# Variants of a nanobody against a Thermoprotei MoaD/ThiS family protein

The target was a MoaD/ThiS family protein from Thermoprotei.

Target sequence: MKVKVVFLHRAADLVPPDKRNVELELPDNATLKDLLNVIKEKVSKRIGEGVLKKRLIFNIVVNGLSVASLDHRLSDGDVVMFMTPEMGG

Starting nanobody, numbered sequentially rather than by an antibody scheme: EVQLLESGGGEVQPGGSLRLSCAASGFSTLTFLQSWYRQAPGKQREWVSHILYGGGIVYAESVKGRFTISRDNAKNTLYLQMSSLRAEDTAVYYCARWIIYRGEMLHVWGQGTLVTVKP

Folding the sequences together gives this model.
């Protein structure tokens, strides 16, 4: 399956400009954790590894909704945004 | 295709208030994120605030407590209520949206509205 990934604000600063809005291939039934492993290998080791190890904290937004668990299951065509951790105004 | 048009800019004294509007028109499409940005003369464009599809709101630290983002989904309009304005808030303000169009993520921008805070 394919998902679209966008990095915003300080998350974007850790990603090469050409990879800040990308489409990534994932196995069927992949979770956010699986996405972070692909990000680690193909986009940014710092972001992927940092989030997996809880050393970096971002607001992860799937289809415009904030998601708290890395076990969140993704679907084909999902839009995943990584942005600053300051939420709720 | 979605078009964005900002309005409500103008001149204001320090400490004053303005309300910006961003009317969206065009094809109906899913919007994931609606944002305000600003660009002062000679500076890089900076993010000001956003509201997610699900309603989550975030502000840049420099405007937190002074600016309020809101939306009216029935009018397809985004707002920025600015108060306690300062000289450093002088900029062209842009609204923007992240949308899906034909399977692609697009970042759509308005043309901007000028806000001038007089010294």
């Amino acid at each position: 399956m394919k998902v679209k990934v966008v990095f915003l604000h300080r998350a974007a600063d850790l990603v090469p400009p050409d990879k800040r809005n990308v489409e990534l291939e994932l196995p069927d039934n992949a979770t956010l954790k699986d996405l972070l492993n692909v990000i680690k290998e193909k986009v940014s080791k710092r972001i992927g590894e940092g989030v997996l190890k809880k050393r970096l904290i971002f607001n992860i937004v799937v289809n415009g909704l904030s998601v708290a668990s890395l076990d969140h299951r993704l679907s084909d065509g999902d839009v995943v945004m990584f942005m600053t951790p300051e939420m709720g105004g | 295709e979605v078009q964005l048009l900002e309005s409500g800019g103008g001149e204001v004294q320090p400490g004053g208030s303005l309300r910006l509007s961003c009317a969206a028109s065009g094809f109906s499409t899913l919007t994931f994120l609606q944002s305000w940005y600003r660009q002062a003369p000679g500076k890089q464009r900076e993010w000001v605030s956003h509201i997610l599809y699900g309603g989550g709101i975030v502000y840049a630290e420099s405007v937190k407590g002074r600016f309020t983002i809101s939306r009216d989904n029935a009018k397809n309009t985004l707002y920025l209520q600015m108060s306690s304005l300062r000289a450093e808030d002088t900029a062209v303000y842009y609204c923007a949206r992240w949308i899906i169009y034909r399977g692609e993520m697009l970042h759509v921008w308005g043309q901007g509205t000028l806000v001038t805070v007089k010294p």

All structures and binding outcomes here were computed, and none was measured.

## Contacts along the target's strands and the E86 loop

The first mutant carried L52Y in the binder's CDR2, where leucine had rested against target V61 and M83. Introducing it gave a large decline in predicted binding relative to the starting design, which served as the reference until a mutant bettered it. The mutant could not be placed reliably on the target. A rigid aromatic ring was probably too bulky for the space beside these strand residues.

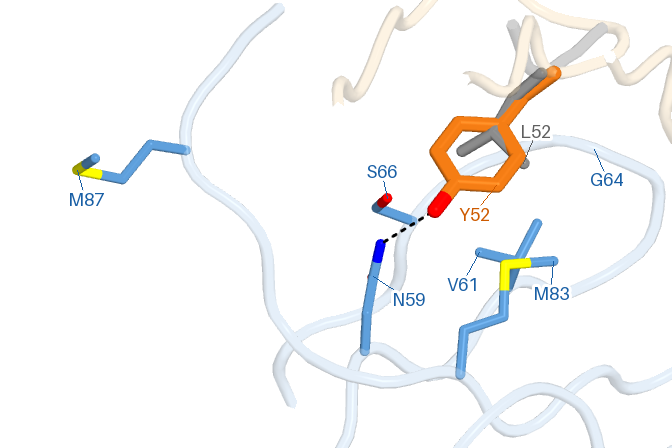
L52Y beside target V61 and M83, with the old side chain in gray, the new one in orange and target residues in blue. Only one of the repeated predictions is pictured each time, with dashes for its possible hydrogen bonds; some don't hold up in repeat predictions, and the text doesn't count them.

W98S replaced a CDR3 tryptophan that lay across target V6, L8, N21 and M81. With this change, the binder was predicted to bind far less avidly. No dependable model of the complex emerged, but serine presumably left bare a largely hydrophobic patch that the indole had covered.

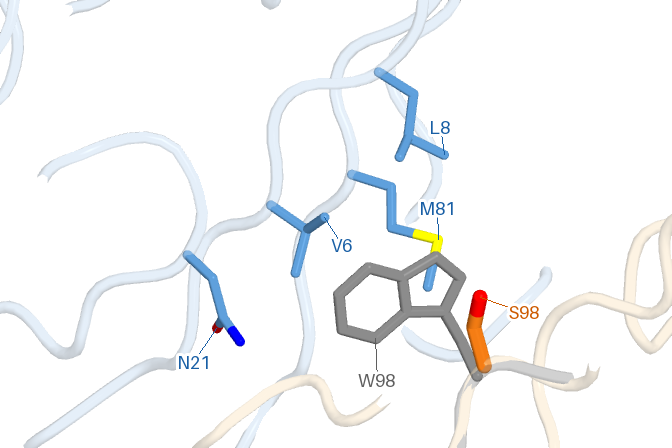
W98S laid onto the reference pose, with target V6, L8, N21 and M81.

W98I put a branched aliphatic residue in place of the same tryptophan. The change seemed to hurt, as predicted binding fell below that of the reference. The binding geometry was again uncertain. Together with the serine result, this suggested that hydrophobicity alone was insufficient and that the patch suited a broad, flat ring.

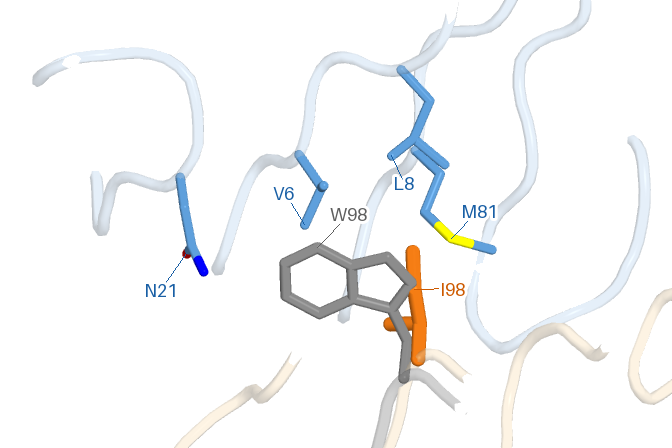
W98I near target V6, L8, N21 and M81.

V58K altered a CDR2 valine in contact with target E86. In the prediction, it rendered the binder less potent than the reference at binding the target. Lysine might have paired with the glutamate, but there was no trustworthy pose to show such a salt bridge. Its long, charged side chain may have been hard to accommodate against this loop.

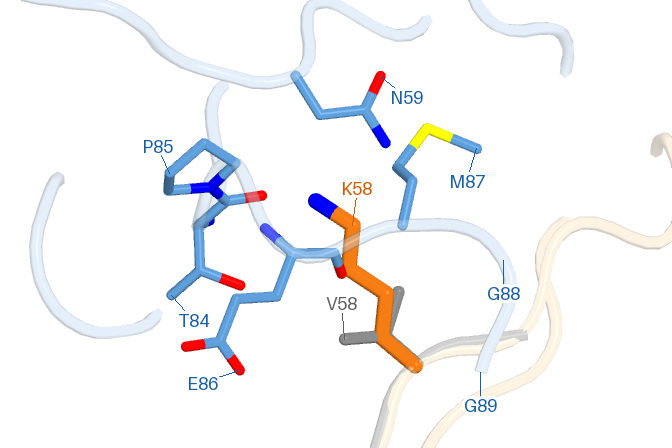
V58K laid onto the reference pose, with target N59 and the stretch from T84 to G89.

In CDR1, L33W exchanged a leucine that touched target M81. Introducing tryptophan produced a steep drop in predicted binding. The mutant had no well-defined placement, and the likeliest explanation was that the indole needed more room than this part of the interface offered.

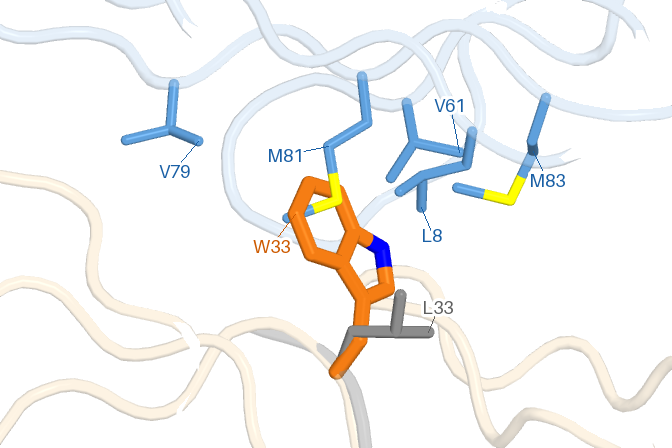
L33W laid onto the reference pose, with target L8, V61, V79, M81 and M83.

F32V changed the neighbouring binder residue, whose ring leaned on target N63 and V79. With valine there, the binder was expected to bind less avidly. Its new contacts could not be established, although a short, β-branched side chain may have struggled to span the gap between those target residues.

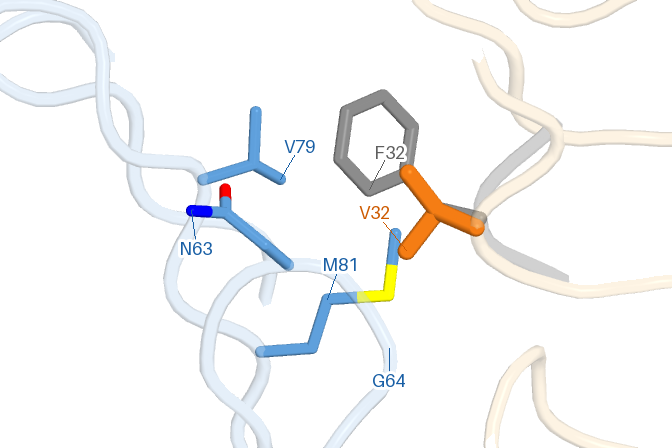
F32V near target N63, G64, V79 and M81.

M105Y replaced a CDR3 methionine lying against target K4, V6 and V79. This change appeared to hurt predicted binding severely. The complex could not be modelled with confidence, possibly because a stiff ring could not fit where a slimmer aliphatic chain had. The starting design therefore remained the reference.

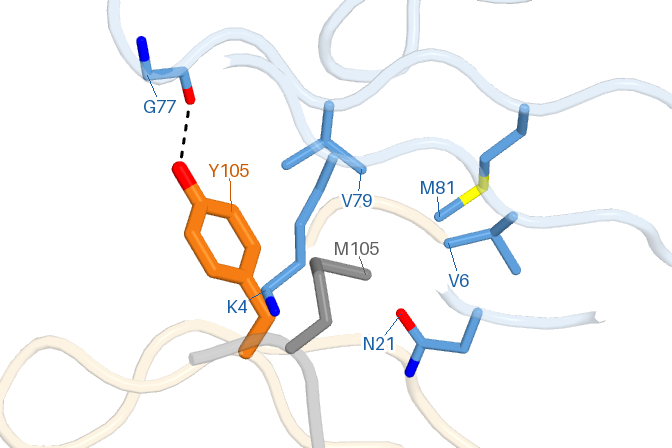
M105Y near target K4, V6 and V79.

## Around the target's N63–L65 loop

Y53R changed a CDR2 tyrosine that sat against target G64. It rendered the binder more potent than the reference in predicted binding, and was carried forward. The arginine formed a hydrogen bond to the backbone of target N63. Elsewhere, binder E61 no longer lay close to the like-charged target E86. A long side chain ending in hydrogen-bond donors is well suited to reaching a loop carbonyl, which probably explained the gain, though reduced repulsion may also have contributed.

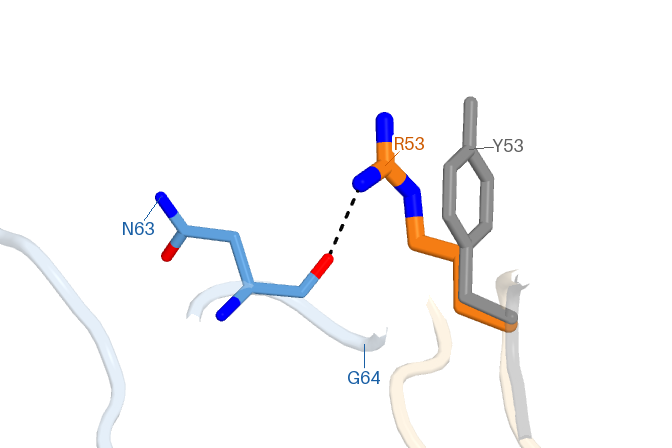
Y53R beside target N63 and G64.

R53N then substituted asparagine for the arginine bonded to the target's N63 backbone. Introducing it led to a large loss of predicted binding, and arginine was retained. No reliable pose was obtained. Asparagine can also donate hydrogen bonds, but it was probably too short to make this one.

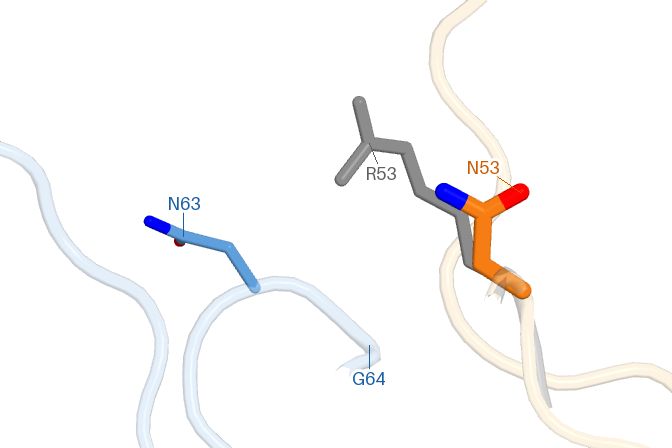
R53N beside target N63 and G64.

F32L was made in the Y53R reference, at the CDR1 phenylalanine that contacted target N63 and V79. With leucine, the binder was predicted to bind more avidly, and this mutant became the reference. Binder L32 kept both contacts and added target G64, while binder R53 came to rest against target L65. Contacts were also lost, between binder L33 and target M81, binder W98 and target N21, and binder I100 and target K4. Leucine is longer than valine and less bulky than phenylalanine, so it may have let the binder settle more closely on the loop while still reaching target V79.

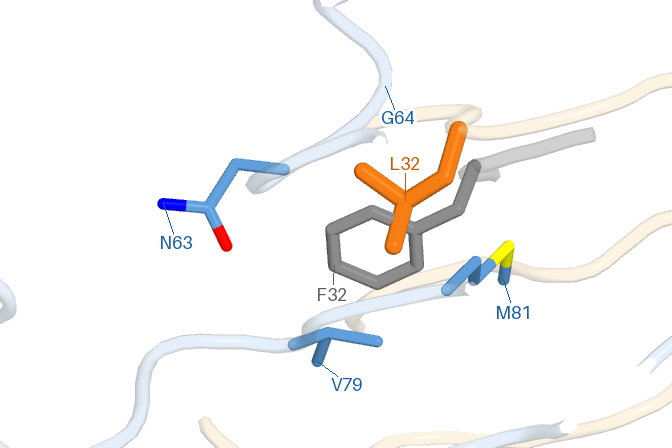
F32L near target N63, G64, V79 and M81.

R53N was tested again in this background, where the arginine both bonded to the target's N63 backbone and lay along G64 and L65. The change seemed to do substantial harm to predicted binding. As before, the mutant's position on the target was unresolved. Leucine at binder position 32 evidently did not compensate for the shorter side chain.

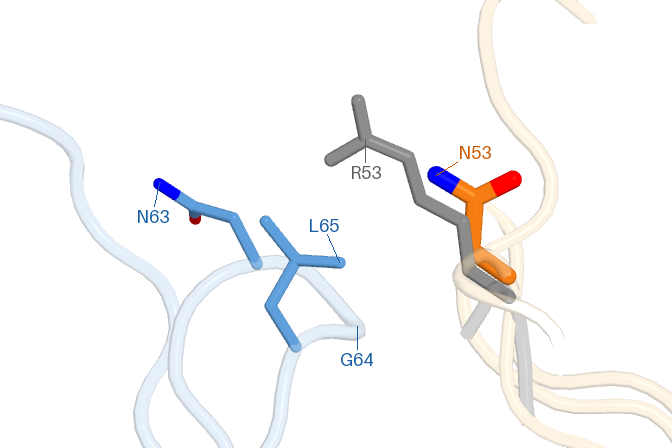
R53N in the F32L background, beside target N63, G64 and L65.

R53S placed a small hydroxyl side chain at that same loop contact. It rendered the binder far less potent than the reference, according to the prediction. No convincing complex was found. The serine and asparagine results together implied that polarity was not enough here, and that length mattered for both bonding and packing.

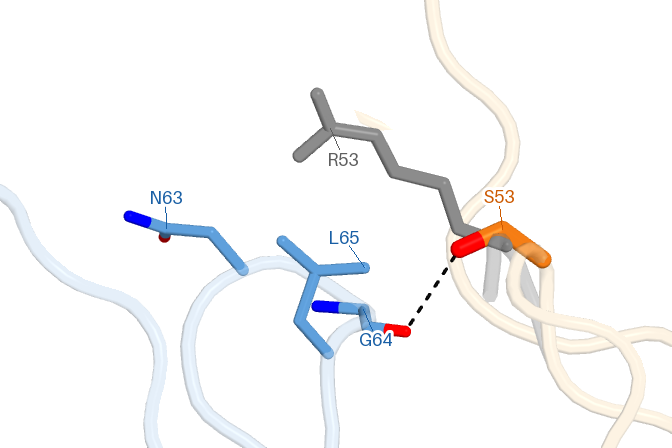
R53S beside target N63, G64 and L65.

## CDR1 and CDR3 against the strands

L33V shortened a CDR1 leucine that, in the current reference, only grazed target L8 and M81. Introducing valine brought no appreciable shift in predicted binding, and it was not adopted. Binder V33 did make contact with target M81, but without evident benefit. Set beside L33W, this suggested a position that accepted modest aliphatic residues and had little room for bulk.

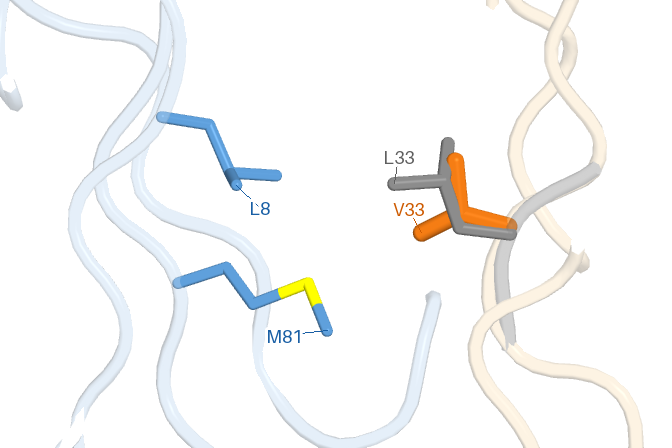
L33V near target L8 and M81.

M105L changed the CDR3 methionine that met target K4, V6 and V79. With this substitution, the binder was expected to bind more avidly, and it joined F32L and Y53R in the reference. Leucine stayed against target K4 and V79 but no longer engaged V6, so the contacts alone did not explain the gain. One possibility was that leucine, with fewer rotatable bonds than methionine, lost less freedom on binding while avoiding the bulk of tyrosine.

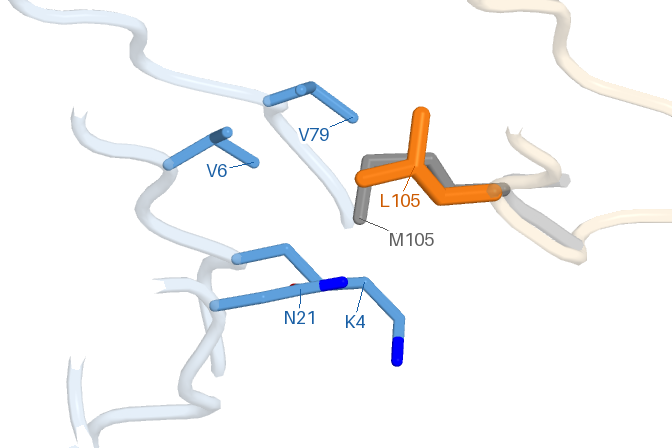
M105L near target K4, V6, N21 and V79.

## CDR2 and the adjacent CDR1 contact

Y59A removed the ring of a binder CDR2 tyrosine that had no consistent contact with the target. The change seemed to do essentially nothing to predicted binding, and tyrosine was kept. Alanine likewise made no lasting contact, as would be expected of a position outside the binding surface.

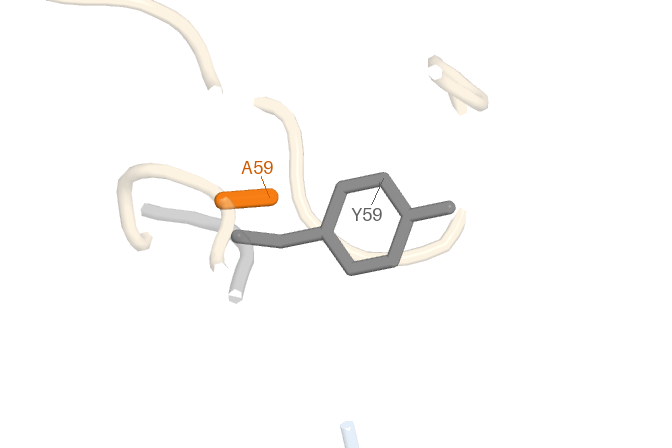
Y59A in the binder, with no target residue near enough to be drawn.

L52Q put a neutral amide in place of the CDR2 leucine resting on target V61 and M83. It left the binder about as potent as the reference in predicted binding and was not carried forward. Glutamine kept the V61 contact and formed hydrogen bonds with target N59 and S66. It gave up target M83, which binder L33 now touched. The new bonds may have roughly repaid the lost hydrophobic contact and the cost of stripping water from an amide.

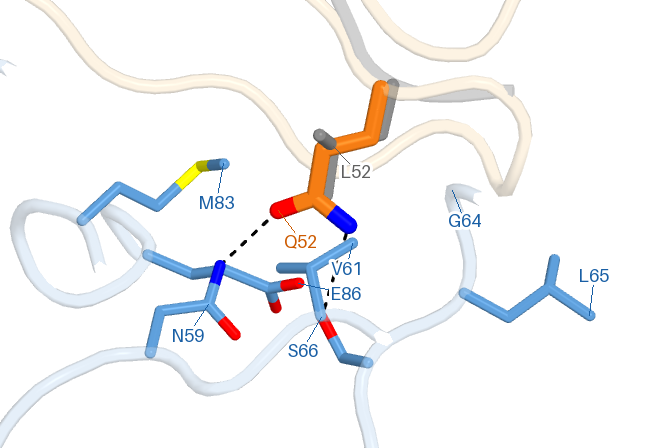
L52Q among target N59, V61, S66 and M83.

L52D replaced the same leucine, again at target V61 and M83, with an acidic residue. Introducing aspartate lowered predicted binding. It made only glancing contact with target V61, G64 and S66, although binder L33 gained contacts with target M81 and M83. Aspartate was probably too short to pack like leucine or bond like glutamine, and its charge would be costly to bury.

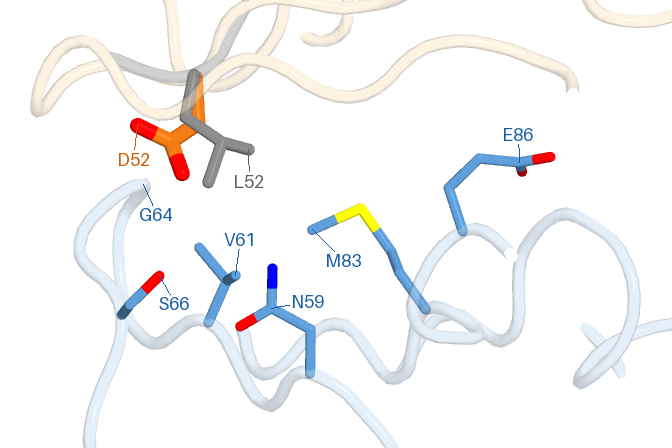
L52D among target V61, G64, S66 and M83.

L32A trimmed the CDR1 leucine that lay against target N63, G64 and V79. With alanine, the binder was predicted to bind much less avidly. The methyl group merely brushed target N63, G64 and M81, and target V79 was now met by binder I100. This supported the inference that binder position 32 needed enough hydrophobic reach to bridge loop and strand.

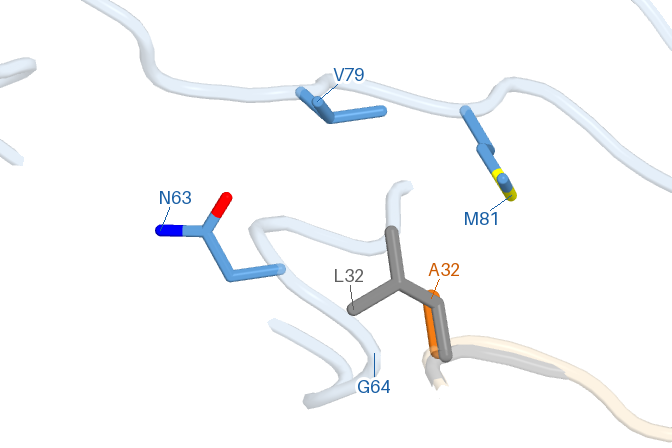
L32A near target N63, G64, V79 and M81.

V58S exchanged the CDR2 valine next to target E86 for a small polar residue. The change appeared to make little difference to predicted binding, and the reference was unchanged. Serine scarcely reached E86, and contacts from binder L32 to target G64 and from binder R53 to target L65 were lost. Close packing at binder position 58 therefore seemed dispensable, and the earlier lysine penalty more likely reflected added length or charge than the loss of valine.

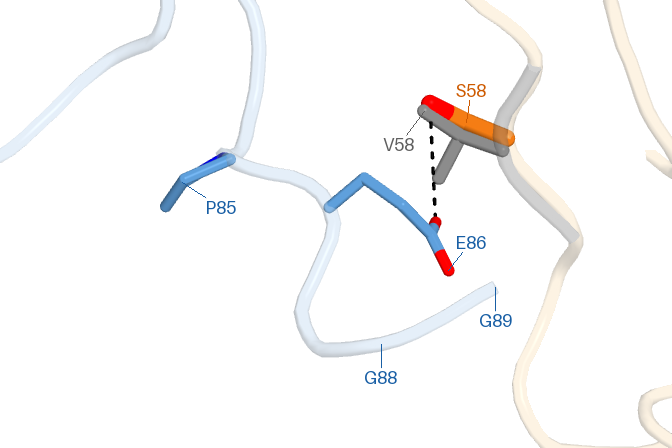
V58S near target P85, E86, G88 and G89.

## The interface as a whole

The best design of the series combined F32L, Y53R and M105L. Its predicted binding was far better than that of the starting design, and its interface was modelled with confidence.

Final sequence: EVQLLESGGGEVQPGGSLRLSCAASGFSTLTLLQSWYRQAPGKQREWVSHILRGGGIVYAESVKGRFTISRDNAKNTLYLQMSSLRAEDTAVYYCARWIIYRGELLHVWGQGTLVTVKP

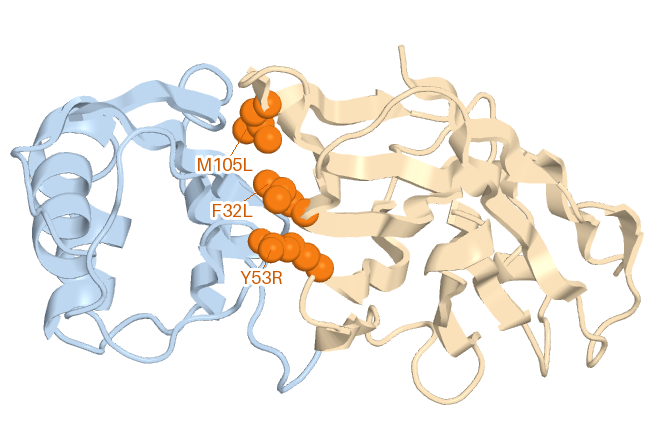
The whole final complex, with the target in pale blue, the binder in pale orange and the side chains that differ from the start as orange spheres.

On the target's strands, the predictions favored hydrophobic side chains of closely matched size. Binder W98 supplied a broad ring over target V6, L8 and M81, and neither isoleucine nor serine could stand in for it. Leucine was the preferred residue at binder position 105, against target K4 and V79. Binder L52 covered target V61 and M83, with glutamine a comparable alternative that traded some packing for hydrogen bonds.

At the target's N63–L65 loop, the predictions favored leucine at binder position 32, bridging to target V79, and a long hydrogen-bond donor, arginine, at binder position 53. The model also showed a backbone hydrogen bond from binder G54 to target G64, and hydrogen bonds from binder W47 and H50 to target H9, although no mutant tested their importance.

Elsewhere in the binder, valine at 33, serine at 58 and alanine at 59 were each tolerated. The binder changes to avoid, on these predictions, were bulky aromatics at 33, 52 and 105, short side chains at 32, 53 and 98, aspartate at 52, and lysine at 58 despite the nearby target glutamate.